The target is a nucleotidyltransferase family protein from Ignavibacteriales.

Target sequence: MSRSELIKILKTLNEETRQKFRGRIVGLFGSYARGDQNETSDVDLLIEKEENISIFVLGGLKVFLEEKLNKRVDIVTTSALRKEIESQIMNELIYL

Starting minibinder: QSVLDLFTKDELNLMEEIMLDEYVDNWHLHKKYEKQGDTEKAEKYKQILDDIEALYDAVQEAAQ

In silico complex, binder last:
């Protein structure tokens, strides 16, 4: 799957993410954002969520995205963005 | 006061990332054994999911 195909799909999924999971896909980072992905690459997503949502809701979102994309999805939330990786993520982020 | 107060915010945030991955992996195992009709294993993985939920709530609270 190409980066442009992935971005198109993610934009369509963002409406359902907001409505069903109380979150928003802020952007894409990692290999797909850099353009060095392969067929086994994970999809790395920065997600903004409502404060204090349960892991059940967040896990449901991860499952939903993985089923729609047929790929492993790594979620980093804006509220849990670790200081050591923040600069790298924000520098390569493709906003949706 | 919980032992989680001994960890930095970055350490607690890393724990949250790890727990999300474990949660989804165990959710898939739970769903697999439900589909197979193996009630004993399905119940085992349901209990693991419940335990991760409780731990995640505690870690999230400590990270605030």
């Amino acid at each position: 799957m190409s980066r442009s195909e992935l971005i198109k799909i993610l934009k369509t999924l963002n409406e359902e993410t907001r409505q069903k999971f109380r979150g928003r896909i802020v952007g894409l980072f990692g290999s797909y954002a850099r353009g060095d992905q392969n067929e086994t690459s994970d999809v790395d997503l920065l997600i903004e969520k409502e404060e204090n949502i349960s892991i059940f809701v967040l896990g449901g979102l991860k499952v939903f995205l993985e089923e729609k994309l047929n790929k492993r999805v790594d979620i980093v939330t804006t509220s849990a963005l670790r200081k050591e990786i923040e600069s790298q993520i924000m520098n390569e982020l493709i906003y949706l | 006061q919980s032992v989680l107060d001994l960890f930095t915010k970055d350490e607690l945030n890393l724990m949250e990332e790890i727990m999300l991955d474990e949660y989804v992996d165990n959710w898939h195992l739970h769903k697999k054994y439900e589909k197979q009709g193996d009630t004993e294993k399905a119940e085992k993985y349901k209990q693991i999911l419940d335990d991760i939920e409780a731990l995640y709530d505690a870690v999230q609270e400590a990270a605030q």

Every structure and every judgment about binding here is a computed prediction, not a measurement.

The first candidate carries the binder mutations D10E, L14I and Q47R. D10 and L14 rest against target R82, while Q47 has no stable partner. The result is a predicted loss. I14 still meets R82, but E10 lies near target E84, and the salt bridge from binder E17 to R82 disappears. Repulsion and the broken pair may both contribute.

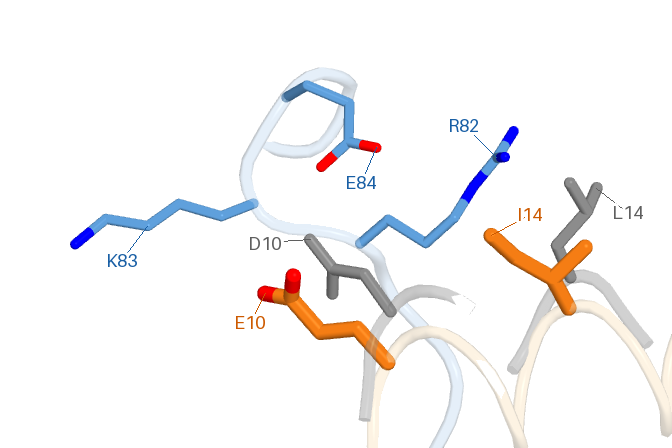
D10E and L14I beside target R82 and E84, with old side chains gray, new ones orange and target residues blue. Here and below, any dashes link polar atoms that lie close in one sampled model; the discussion ignores those that don't recur across predictions.

The starting design remains the incumbent, the best so far, and receives L14Q, L20M and Y23V. L14 touches target R82, L20 meets target L58, K62 and I75, and Y23 covers target I55 and F56. A predicted loss follows. Q14 hydrogen-bonds to R82, M20 trades K62 for I55, and V23 keeps both partners. The cost may lie elsewhere, as binder E17 loses R82 and binder W27 loses target V63.

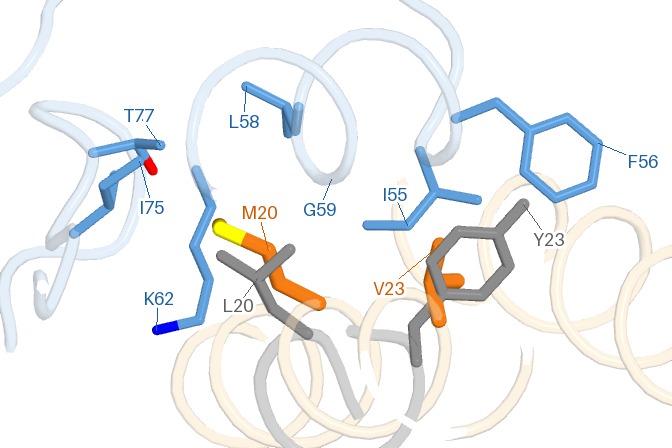
L20M and Y23V with target I55, F56, L58 and K62.

I52M and Q60M alter the binder's second helix, where I52 grazes target I55 and Q60 grazes target K49, N52 and I53. The predicted loss is large. The binder cannot be placed reliably, so contacts offer no explanation.

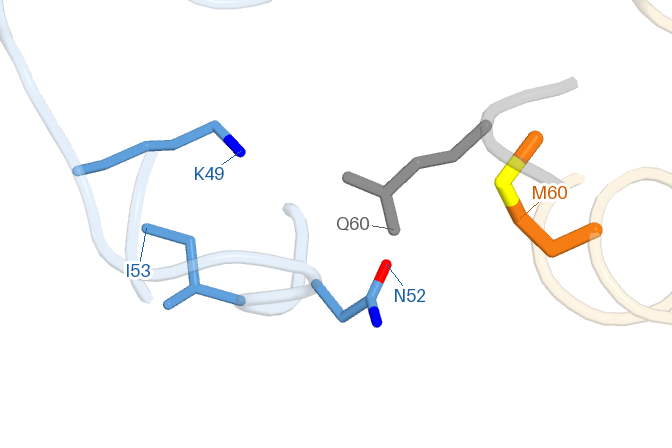
Q60M overlaid on the earlier pose, near target K49, N52 and I53.

Next come E17Q, L20I and V24A. E17 pairs with target R82, L20 meets target L58, K62 and I75, and V24 sits against target G59, K62 and V63. Together they bring a large predicted loss, with no dependable arrangement. Removing a charge while reshaping two hydrophobic side chains plausibly takes away too much support.

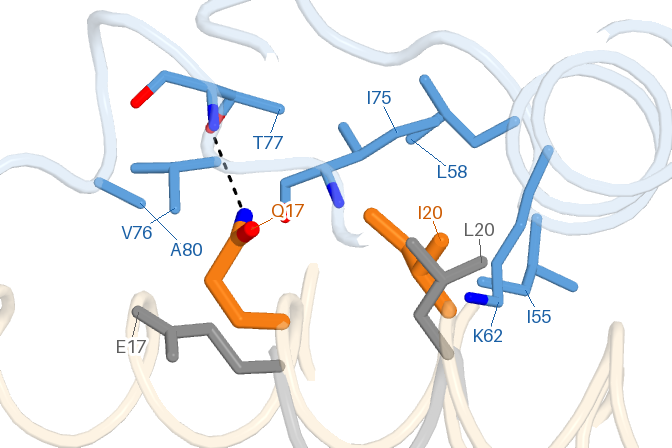
L20I and E17Q near target L58, K62, I75 and A80.

N13E changes a neighbor of target A80 and R82, and V24E changes the contact with target G59, K62 and V63. This candidate suffers a large predicted loss. Its placement is uncertain, though burying a charge where valine sat would probably be costly.

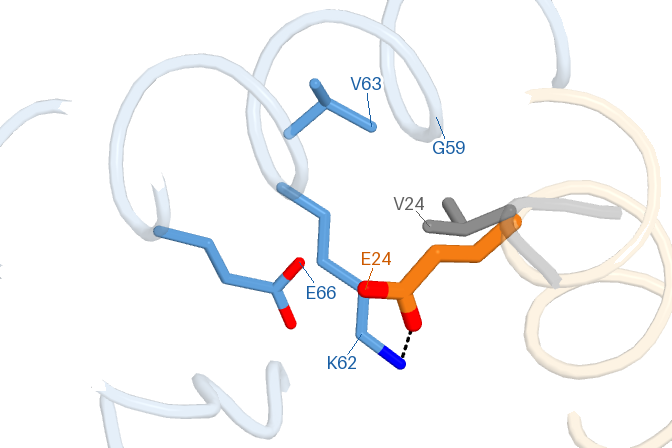
V24E among target G59, K62, V63 and E66.

K31W and E53Y introduce aromatic rings. K31 has no lasting target contact, while E53 leans on target I55. Again a large loss is predicted. Without a trustworthy complex, neither ring can be singled out.

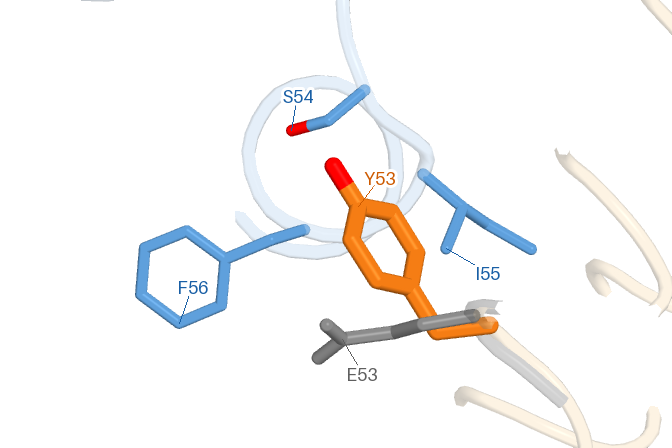
E53Y overlaid on the earlier pose, beside target S54, I55 and F56.

L20V shortens the side chain touching target L58, K62 and I75, and Q60N shortens the one skimming target K49, N52 and I53. The pair gives a predicted loss. V20 reaches only target I55 and L58, and N60 just brushes N52, suggesting that leucine's reach matters.

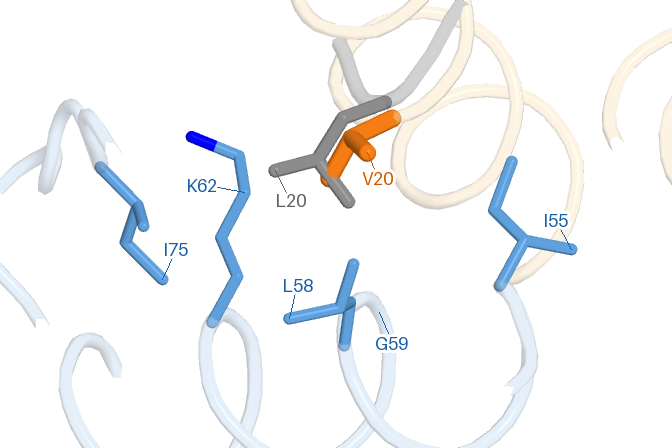
L20V with target I55, L58, K62 and I75.

N13Y adds a ring beside target A80 and R82, while Y23N removes one from target I55 and F56. The outcome is a large predicted loss, with no reliable binding geometry. Small, polar asparagine may cover that hydrophobic patch poorly.

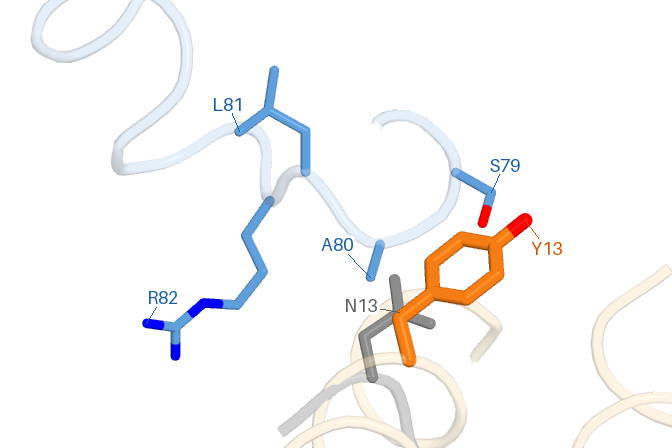
N13Y near target S79, A80 and R82.

Y23R, K31R and Q60W replace, respectively, the ring on target I55 and F56, a lysine without a steady partner, and a light contact around target N52. A large predicted loss results. The pose is unresolved, although charge on a hydrophobic patch or bulk at binder position 60 could be responsible.

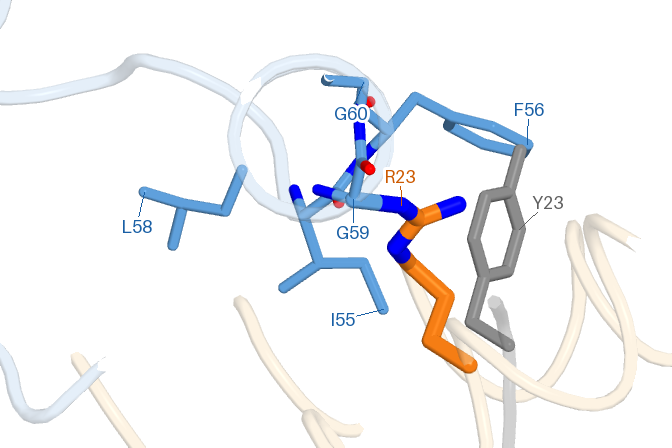
Y23R beside target I55, F56 and G59.

Now consider W27Y, H28Y and A54V. W27 rests on target V63, H28 hardly reaches target E66, and A54 makes no consistent contact. The combination yields a predicted gain and becomes the incumbent. Both tyrosines touch V63, and Y28 hydrogen-bonds to E66. Binder Q60 also settles against target N52 and bonds to the backbone of target I53. Tyrosine probably suits position 28 by offering a ring to the valine and a hydroxyl to the glutamate, though its effect is not isolated.

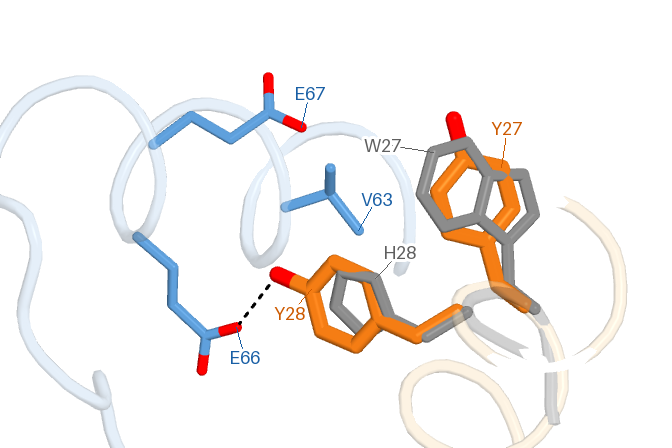
H28Y and W27Y with target V63, E66 and E67.

E17K reverses the charge paired with target R82, and M19L changes a faint contact with target I55. A gain is predicted, so both mutations carry forward. K17 forms a salt bridge with target D74 and touches target I75, while L19 stays peripheral. Lysine may also offset the repulsion between binder D21 and target D74.

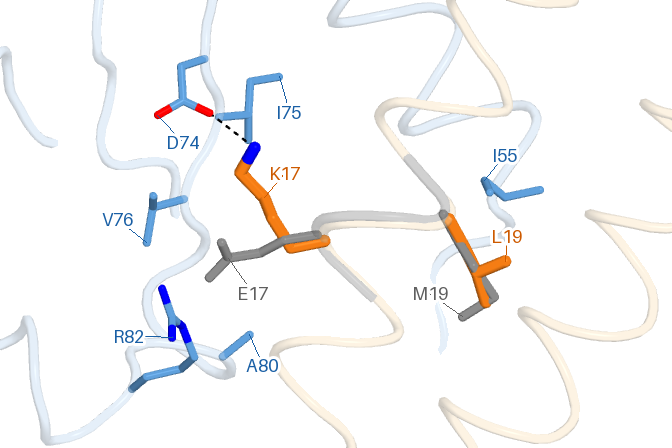
E17K and M19L with target I55, D74, I75 and R82.

D10Y and Y56S replace residues lying against target R82 and I55, respectively. They produce a predicted loss. Both contacts survive, but binder K17 and L20 lose target I75, with L20 picking up I55, and binder Q60 loosens from target N52. A shift across the interface seems likely.

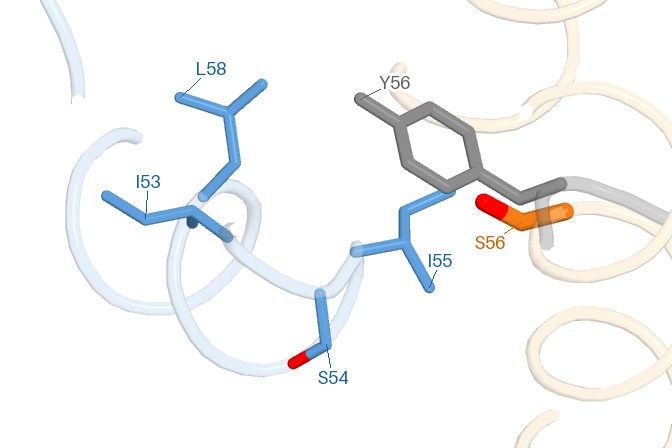
Y56S near target I53, I55 and L58.

In K9R, N13D and L20V, the original lysine grazes target S79, the asparagine meets target A80, and the leucine spans target L58, K62 and I75. Here the predicted loss is large. R9 hydrogen-bonds to the S79 backbone but presses against positively charged target R82, while D13 retains A80. V20 again gives up K62 and I75 for target I55. Repulsion may compound the shorter reach.

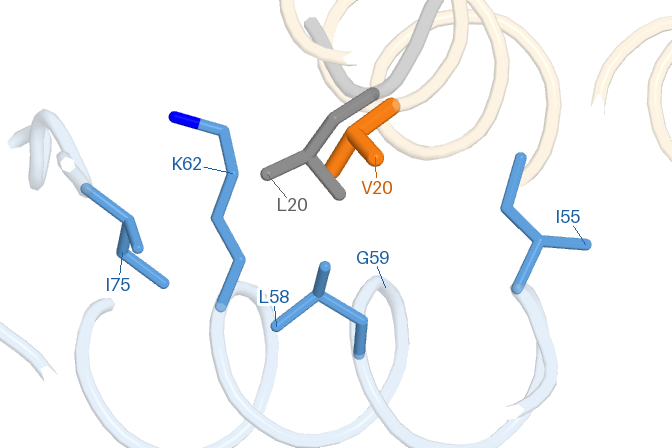
L20V among target I55, L58, K62 and I75.

Y28M removes the tyrosine engaging target V63 and E66, and Q64H replaces a hydrogen-bond partner of target N52. This too gives a large predicted loss. M28 merely skims V63, H64 skims target E51, and binder Y27 comes off V63. Losing hydrogen bonds at two separate sites probably loosens the fit.

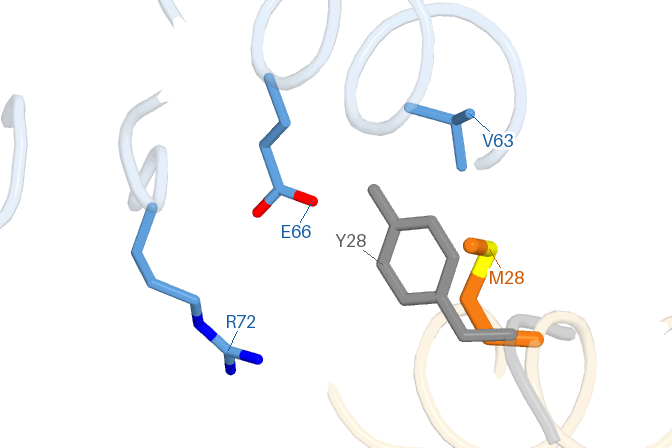
Y28M beside target V63, E66 and R72.

K17E and Y28R change the lysine on target D74 and I75 and the tyrosine on target V63 and E66. The prediction is a loss. Each new residue makes a salt bridge, E17 with target R82 and R28 with E66, yet their nonpolar contacts vanish. Charge pairing apparently cannot replace that packing.

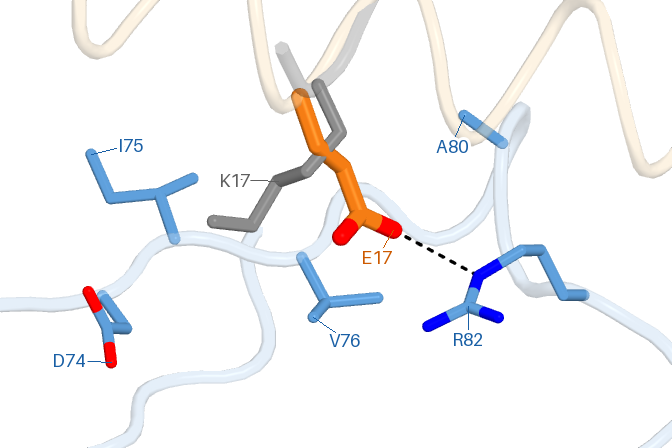
K17E with target D74, I75 and R82.

L19M, Y27W and Y28H restore starting residues. L19 lightly touches target I55, both tyrosines meet target V63, and Y28 bonds to target E66. Reverting brings a predicted loss. M19 and W27 keep equivalent contacts, but H28 scarcely reaches either partner. This hints at position 28, although binder Y23 also loses target G59 and binder D25 loses its bridge to target R72.

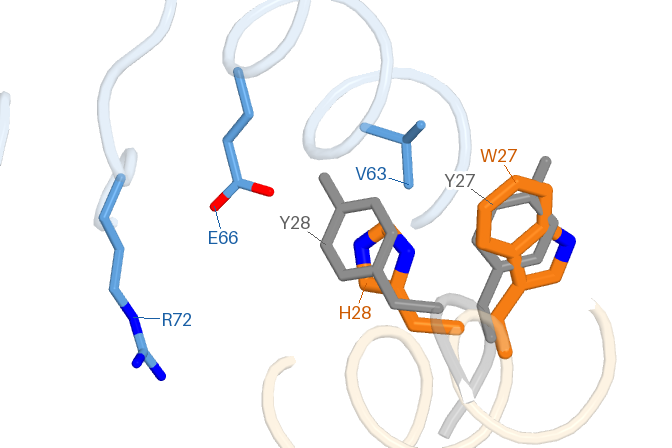
Y28H and Y27W near target V63, E66 and R72.

L14D and K44E add acidic side chains. L14 lies against target R82, while K44 has no regular partner. With a predicted gain, this candidate becomes the incumbent. D14 forms a salt bridge with R82, although binder L20 slips off target I75. Aspartate plausibly supplies the countercharge that R82 lost with E17K, but K44E may contribute too.

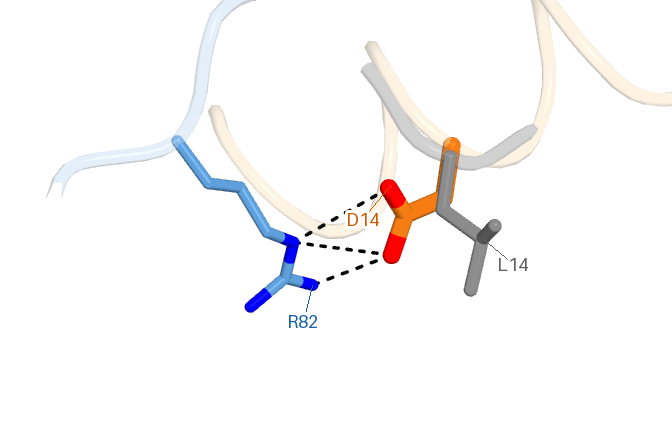
L14D beside target R82.

That incumbent is the best design overall, a large predicted gain over the start, with a confidently modelled interface. It carries L14D, E17K, M19L, W27Y, H28Y, K44E and A54V.

Final sequence: QSVLDLFTKDELNDMEKILLDEYVDNYYLHKKYEKQGDTEKAEEYKQILDDIEVLYDAVQEAAQ

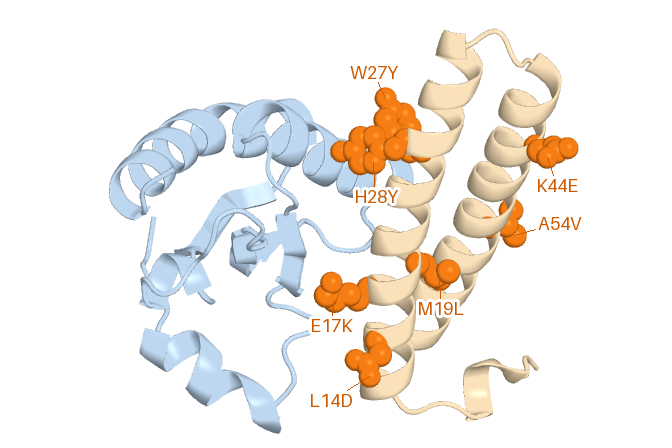
The final complex, with the target pale blue, the binder pale orange and side chains that differ from the start as orange spheres.

The predictions favor a first helix with a hydrophobic center: leucine at 20 against target L58 and K62, tyrosine at 23 over target I55 and F56, and valine at 24 against target G59, K62 and V63. Tyrosines at 27 and 28 extend the coverage of V63, with Y28 also bonding to target E66. Around this center they favor complementary charges, pairing binder D14, K17 and D21 with target R82, D74 and K62, respectively. Farther along the binder, E53 and Y56 support target I55, while glutamines at 60 and 64 hydrogen-bond to the target's N52–I53 loop.

Because mutations come in groups, individual preferences remain inferences. The predictions argue against shortening binder position 20, removing the tyrosines at 23, 28 or 56, charging position 24, or replacing N13 or Q60. They also discourage bringing further like charge close to target R82 or E84, and accepting a new salt bridge at the expense of the tyrosine's packing on target V63.